Fitting a helical minibinder to a STAS domain

The site on this STAS domain-containing protein from Flavobacteriaceae poses a mixed chemical problem. Aliphatic side chains and tyrosine rings lie among acids, bases and backbone groups that can form hydrogen bonds. A binder has to cover the nonpolar surface while leaving the polar groups suitable partners, whether its own side chains or water.

Target sequence: MALQVKIQNQMLEVLGELTSENTLILKDHLDNFLNEFDNIILNLENVTVLEESSAITMEQMYLEYIQNRKGIQIIGKQNQHIAGVMKQTKTSYILCNDRV

Starting binder, 94 residues: QLLAFPPEDFSNFSDLRDAVSRAVDEALRDPSATIEDFVDLFLDVRRAVFRLSALIEAEGDGDDEEAEEEEDEIYELLRRLRDVIEEKARRERQ

This is the structural model for those sequences.
């Protein structure tokens, strides 16, 4: 399944495959939203494939947003499709459990 | 006024973890510490742990299970710092 991005109520839901080819699309969506707002939830629960390069890029984006005091909460800790790659790349720490 | 996280001369995760833990505890005790101080500490810790991890992997020592557990403890401290940053940001928006 190709990448789909849905934004509703300050949540960006990612569906399908996150690859080196399409991760910039995700970055553009997040940058555009956070240019006008202070926080967003990035929902990875429906991601089916995550490439190592995309996990690394997501961490770099996360660190950039932290540096700029933007609120980004990334959920998907229970998604087994991404858990192995994020552990291998040491990026799983950017995921959170519950944002309330 | 955050106490500076010392520059790296760490050769193992145990010493780095202890330094990070001390820096976090000192920051939490400092009533003048700002969000920016915690953000700076977070970024310094992440940079230090990434650098040490890369050094250890390059030397071929990366299969030590105890070292992996100690590294994981540092990432738990990073998550604790993230929680503090988010709590402070939420209170400032109040």
């Amino acid at each position: 399944m190709a990448l789909q991005v849905k934004i509703q109520n300050q949540m960006l839901e990612v569906l399908g495959e996150l690859t080196s080819e399409n991760t910039l699309i995700l970055k553009d969506h997040l940058d555009n939203f956070l240019n006008e707002f202070d926080n967003i939830i990035l929902n990875l629960e429906n991601v089916t494939v995550l490439e190592e390069s995309s996990a690394i890029t997501m961490e770099q984006m996360y660190l950039e947003y932290i540096q700029n005091r933007k609120g980004i909460q990334i959920i998907g800790k229970q998604n087994q499709h991404i858990a192995g790659v994020m552990k291998q790349t040491k990026t799983s720490y950017i995921l959170c459990n519950d944002r309330v | 006024q955050l106490l500076a996280f010392p520059p790296e001369d760490f050769s193992n995760f145990s010493d780095l973890r202890d330094a990070v833990s001390r820096a976090v505890d000192e920051a939490l005790r400092d009533p003048s510490a700002t969000i920016e101080d915690f953000v700076d500490l977070f970024l310094d810790v992440r940079r230090a742990v990434f650098r040490l991890s890369a050094l250890i992997e390059a030397e071929g020592d990366g299969d030590d299970e105890e070292a992996e557990e100690e590294e994981d403890e540092i990432y738990e401290l990073l998550r604790r710092l993230r929680d503090v940053i988010e709590e402070k940001a939420r209170r400032e928006r109040q």

The binder meets the target with its second and third helices. Each step alters the best design so far and is compared with it. All structures and binding effects here are computed estimates, and none has been measured.

Step 1. Is A89I predicted to give a stronger binder, a weaker binder or no change?

Result: A stronger binder is predicted, and A89I is kept. Alanine at this third-helix position makes no lasting contact, whereas isoleucine reaches target R69. Arginine has a hydrocarbon stem beneath its charge, which the larger side chain probably covers. Binder I85, E86 and R93 also pick up target I66, Y62 and D38, respectively, although binder R46 loses target Y93.

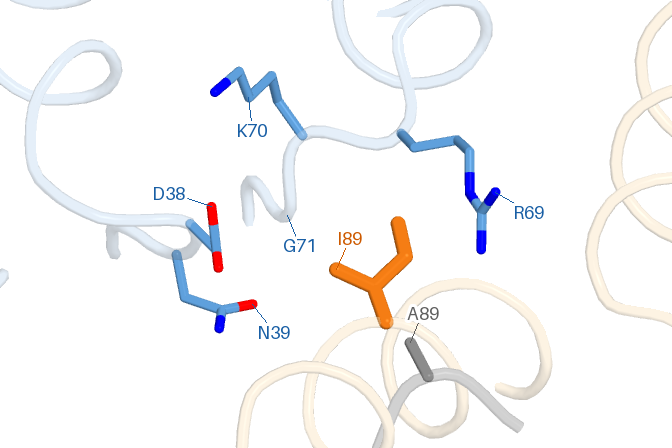
A89I near target D38, R69 and K70, with the old side chain gray, the new one orange and target residues blue. Each close-up shows one of several predicted models, with close polar atoms joined by dashes; only those that persist from model to model count as bonds in the text.

Step 2. Does F50R cost us anything in predicted binding?

Result: No, predicted binding improves, and F50R is carried forward. The phenylalanine in the second helix only grazes target E59 and K90. Arginine forms a salt bridge with E59, hydrogen bonds to the backbone of T89 and K90, and lies against K90. Its long, charged hydrogen-bond donor seems a better match for this polar patch than a ring.

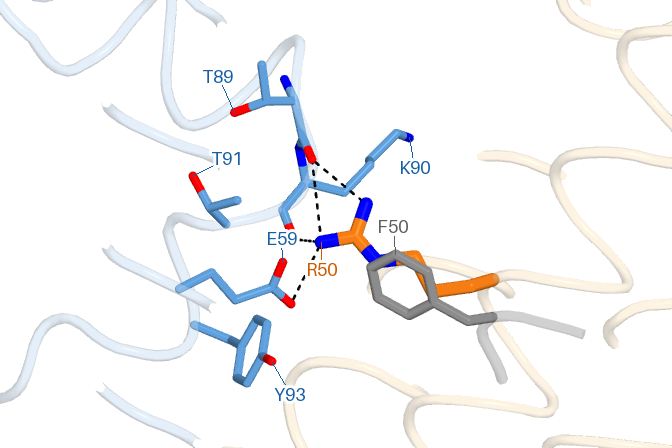
F50R beside target E59, T89 and K90.

Step 3. Will the target be bound less tightly in the model after E36R/R93A?

Result: No, about equally tightly in the model, so the pair is not adopted. Position 36, in the second helix, gives up its salt bridge with target R69. Alanine at binder position 93 still touches target D38 but cannot hydrogen bond to the R69 backbone as arginine does. These polar links may be worth little, though effects within the pair could cancel.

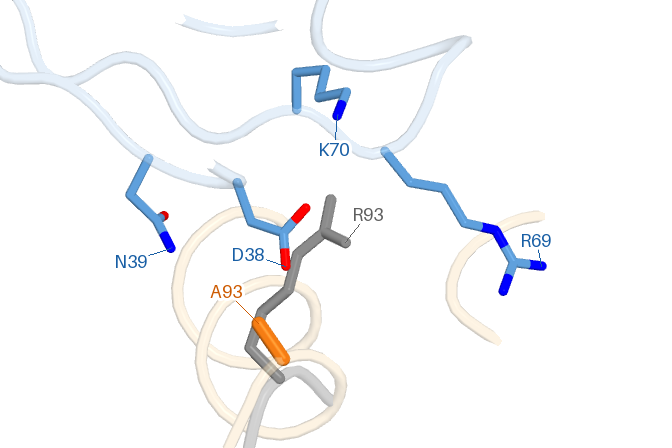
R93A near target D38, N39 and R69.

Step 4. With L78Q, is the binder expected to become less sticky toward the target?

Result: Yes, it is expected to be far less sticky, and leucine stays. From the third helix, L78 rests against target Y93, which glutamine hardly reaches. Contacts from binder V39, F42 and R50 also drop away, while F42 gains target I66. A polar amide probably makes a poor neighbor for the ring and disturbs the packing around it.

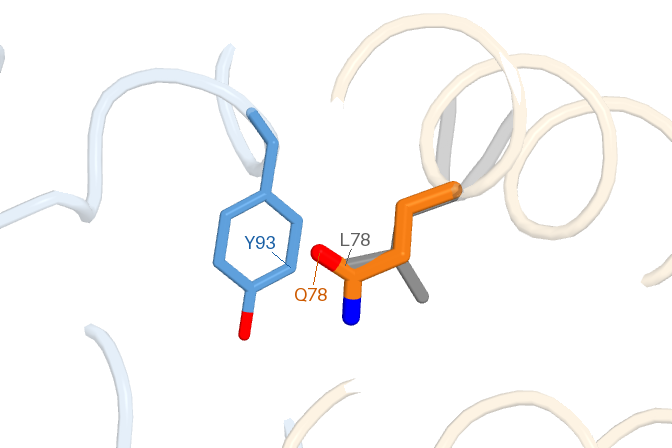
L78Q next to target Y93.

Step 5. Where does the prediction place L43F: stronger, weaker or unchanged?

Result: Predicted binding is essentially unchanged, and L43F is left out. Leucine in the second helix touches target Q67. Phenylalanine touches both Q67 and L63, and binder R46 regains a hydrogen bond to target Y93. There appears to be room for a larger hydrophobic group, but the added contacts bring no evident reward.

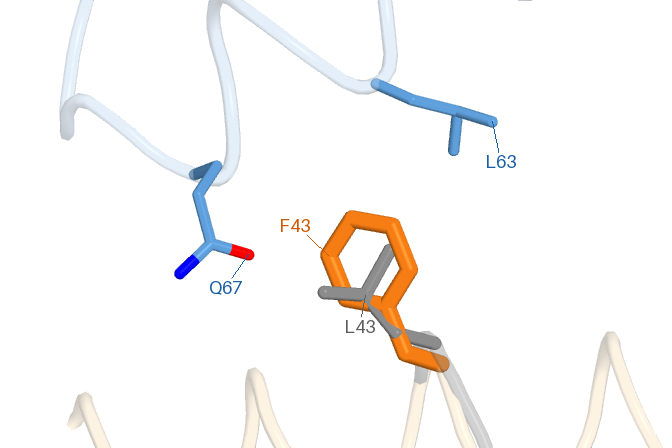
L43F beside target L63 and Q67.

Step 6. Does E36Q carry a predicted cost in binding?

Result: No, predicted binding holds, and the best design so far stands. Glutamine keeps glutamate's size without its charge, and the salt bridge with target R69 dwindles to a faint contact. Binder R82 also loses its packing with target I94 and C96. Water may compete well for the charges at 36 and R69, leaving their pairing little net value.

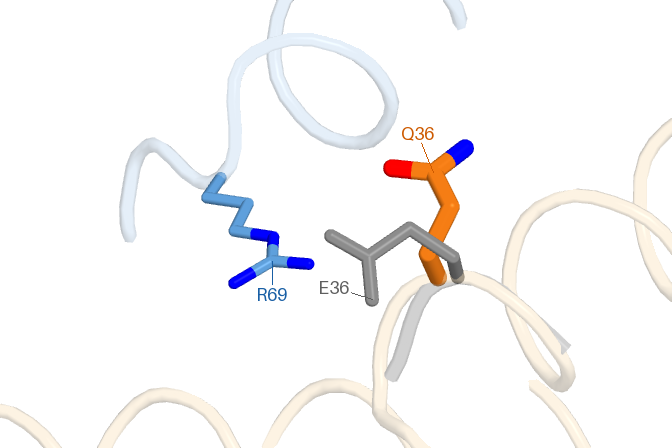
E36Q next to target R69.

Step 7. After I35L/R46V, is the target predicted to be held less tightly?

Result: No, it is predicted to be held more tightly, and both substitutions are kept. In the second helix, leucine at 35 contacts target R69 just as isoleucine does. Valine at 46 surrenders arginine's salt bridge with target E59, keeps L63 and adds Y93. The salt bridge from binder E71 to target K90 also disappears. With binder R50 already pairing with E59, a compact nonpolar group may suit position 46 better, but neither substitution is tested alone.

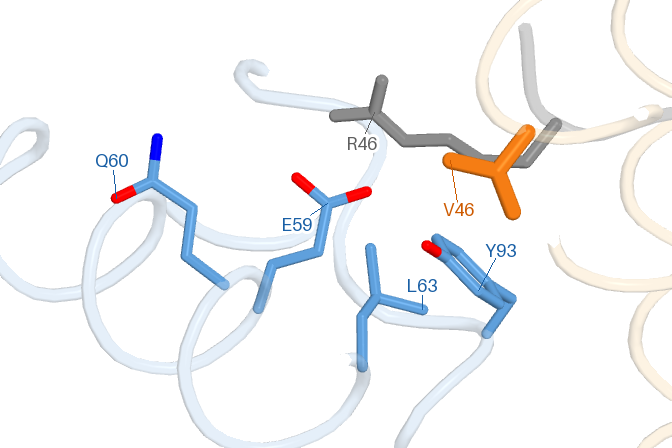
R46V among target E59, L63 and Y93.

Step 8. Would R82F make the binder less sticky in the model?

Result: Yes, the modelled binder is less sticky, so arginine remains. R82, in the third helix, lies against target Y62 and hydrogen bonds to the backbone of Y93 and L95. Phenylalanine touches Y62, I66 and Q73 but has no donor for that backbone. Binder F42 and L43 also lose target L63. The new ring contacts apparently cannot repay these losses.

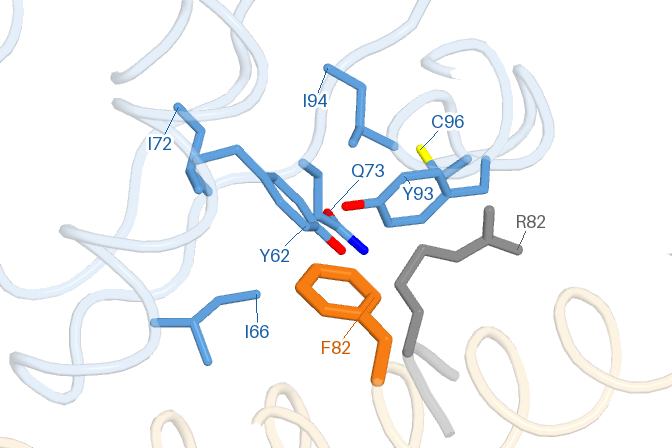
R82F among target Y62, I66, Q73 and Y93.

Step 9. Sort E36L/R90K by predicted effect: stronger binder, weaker binder or no change.

Result: No real change is predicted, and neither is retained. Leucine at 36 drops the salt bridge with target R69 and finds no other steady partner. Binder R90, in the third helix, only brushes target Q73, and lysine makes no lasting contact. Both positions seem peripheral.

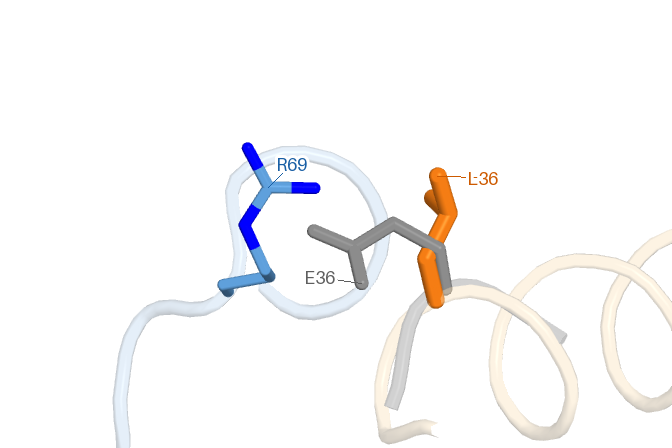
E36L near target R69.

Step 10. Is any binding expected to be lost with E71Y/R93S?

Result: Yes, a large loss is expected, and the pair is discarded. In the third helix, E71 has only a marginal contact with target K90, while tyrosine presses against it. Binder D72 loses its salt bridge with K90, and binder L78 loses target Y93. Serine at binder position 93 trades the salt bridge with target D38 for a hydrogen bond to N39. The new ring may disrupt its neighbors, but this pair alone cannot assign the blame.

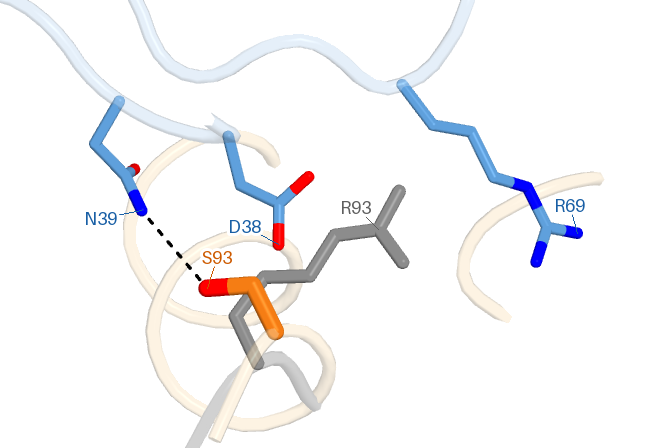
R93S near target D38, N39 and R69.

Step 11. Will the modelled grip on the target loosen after Y75E?

Result: Yes, the modelled grip is much looser, so tyrosine stays. Y75, in the third helix, lies against target K90 and Y93. Glutamate keeps Y93 and hydrogen bonds to its backbone and to S92, while binder R79 gains backbone hydrogen bonds too. Binder E71 takes over from D72 in pairing with K90. The ring's broad surface is probably worth more here than the new polar links.

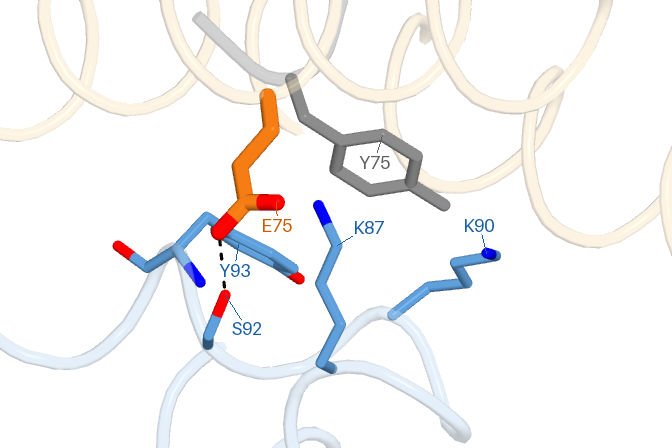
Y75E beside target K90, S92 and Y93.

Step 12. Is the D64T variant predicted to be less sticky?

Result: No, it is predicted to be about as sticky, and D64T is not taken up. Position 64 lies in a binder loop where neither aspartate nor threonine steadily touches the target, so removing the charge presumably matters little.

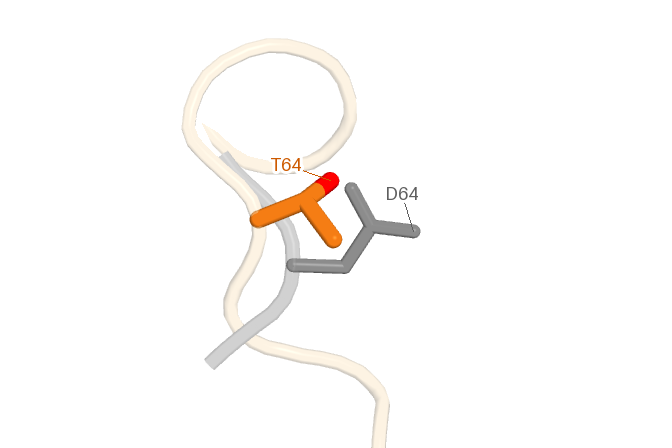
D64T, with no target residue close enough to be drawn.

Step 13. Which predicted category fits R79K/R82Y: stronger, weaker or unchanged?

Result: Predicted binding is weaker, and both arginines stay. Lysine at 79 keeps the contact with target Y93 and adds a hydrogen bond to N97, but still puts a positive charge near K77. Tyrosine at 82 meets target Y62 and I66 and hydrogen bonds to the I72 backbone, abandoning the backbone of Y93 and L95. The resemblance to R82F points toward position 82, though R79K may contribute.

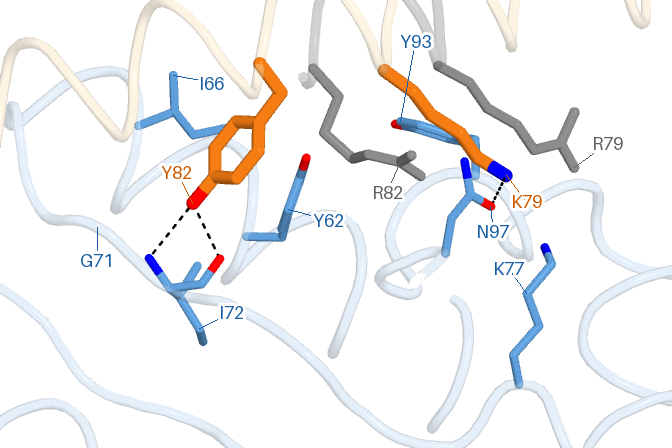
R79K and R82Y near target Y62, I66, I72, K77, Y93 and N97.

Step 14. Does Y75E/E86H cost any computed binding?

Result: Yes, computed binding falls, and the pair is set aside. Glutamate at 75 now only skims target K90, S92 and Y93, in place of tyrosine's close packing. Histidine at 86, further along the third helix, preserves glutamate's hydrogen bond to target Y62 and adds contact with Q73. The loss is smaller than with Y75E alone, so histidine may compensate in part, although its effect with Y75 present is unknown.

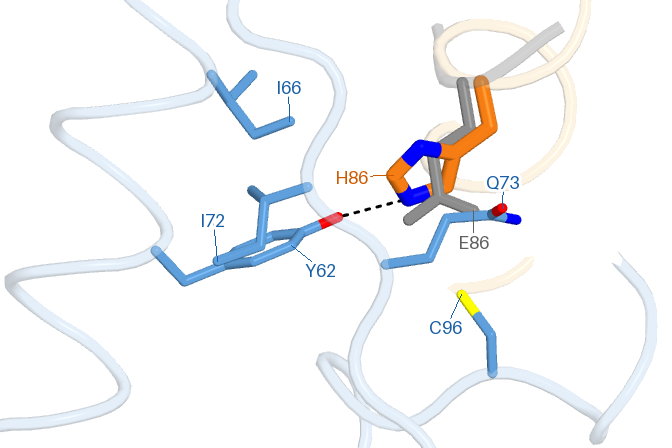
E86H beside target Y62 and Q73.

Step 15. With I35L/R46V now in place, is the target expected to be bound less tightly after E36Q?

Result: No, about equally tight binding is expected, and E36 remains. The salt bridge with target R69 again fades to a glancing contact, with nothing gained or lost elsewhere. This supports the view that the charge is dispensable.

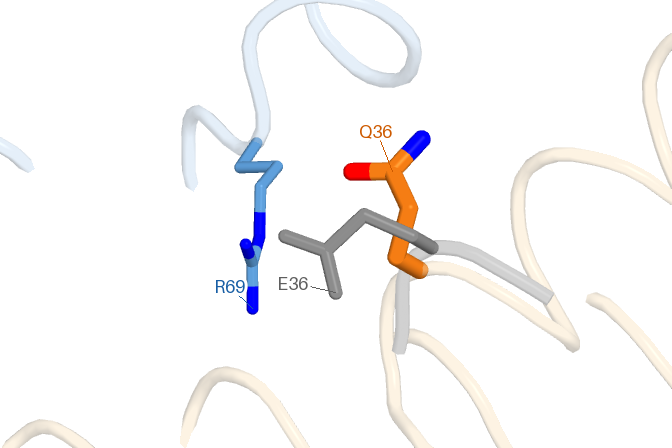
E36Q beside target R69.

Step 16. Does R50T/R82Y leave the binder less sticky in the prediction?

Result: Yes, it is predicted to be far less sticky, and both are rejected. Threonine at 50 loses arginine's salt bridge with target E59 and its backbone hydrogen bonds to T89 and K90, probably because it is too short. Tyrosine at 82 again exchanges the Y93 and L95 backbone for that of I72. The drop exceeds that of R79K/R82Y, which suggests that R50 matters, consistent with step 2.

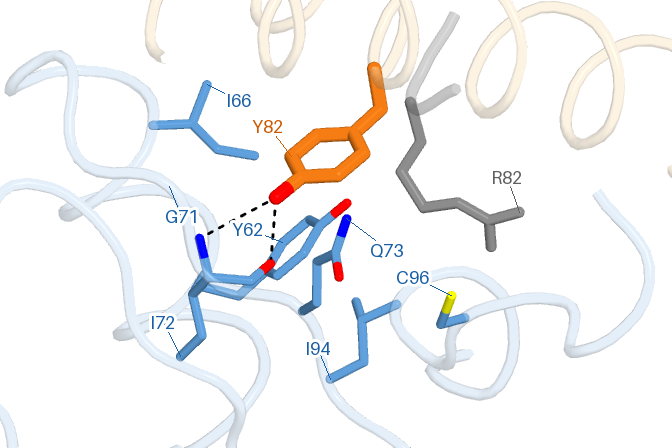
R82Y among target Y62, I66 and I72.

Step 17. Is R93S on its own predicted to strengthen binding, weaken it or leave it unchanged?

Result: Predicted binding is about the same, and R93S is not adopted. Serine gives up arginine's salt bridge with target D38, stays in touch with that residue and hydrogen bonds to N39. Since this exchange is tolerated, E71Y is the likely cause of the large loss in step 10.

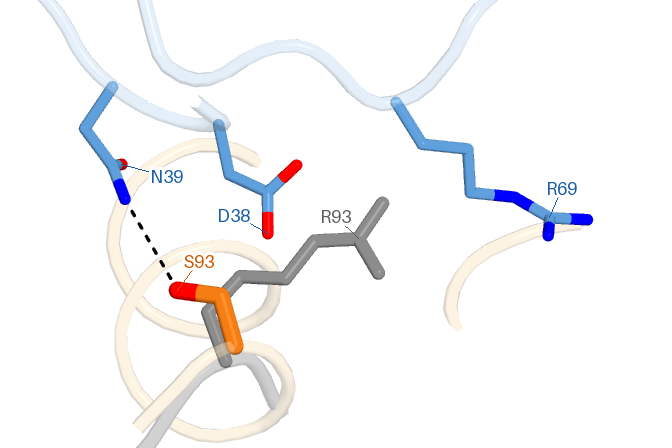
R93S beside target D38 and N39.

The best design overall comes from step 7 and carries I35L/R46V/F50R/A89I. It is predicted to bind far better than the starting design, and its interface is modelled with confidence.

Final sequence: QLLAFPPEDFSNFSDLRDAVSRAVDEALRDPSATLEDFVDLFLDVVRAVRRLSALIEAEGDGDDEEAEEEEDEIYELLRRLRDVIEEKIRRERQ

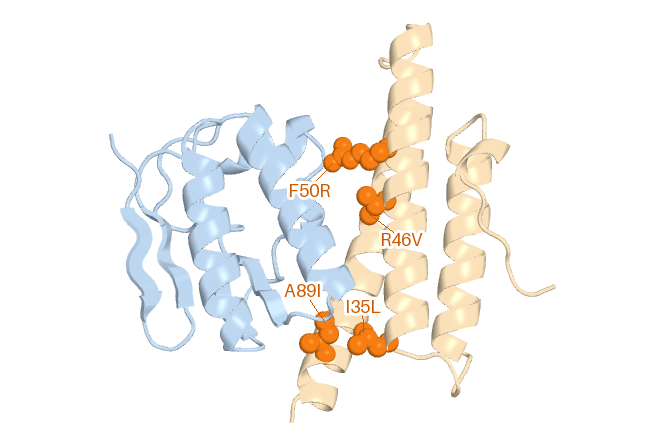
The whole final complex, with the target pale blue, the binder pale orange and the side chains that differ from the start as orange spheres.

For this target, the predictions favor a nonpolar center around its Y62, L63, I66 and Y93. Binder V39, F42, L43, V46 and I85 help cover it, and the clearest evidence is for leucine at 78 and tyrosine at 75, both against target Y93. A sizeable aliphatic side chain at binder position 89 is favored beside target R69 and K70.

The predictions also favor arginines at binder positions 50 and 82, long donors that reach the target backbone, with R50 also pairing with target E59. The salt bridges from binder positions 36 and 93 appear optional, and positions 43, 64 and 90 tolerate the substitutions tried. The choices to avoid, by these predictions, are glutamine at 78, glutamate at 75, aromatic rings at 82 and, less certainly, a short side chain at 50 or tyrosine at 71.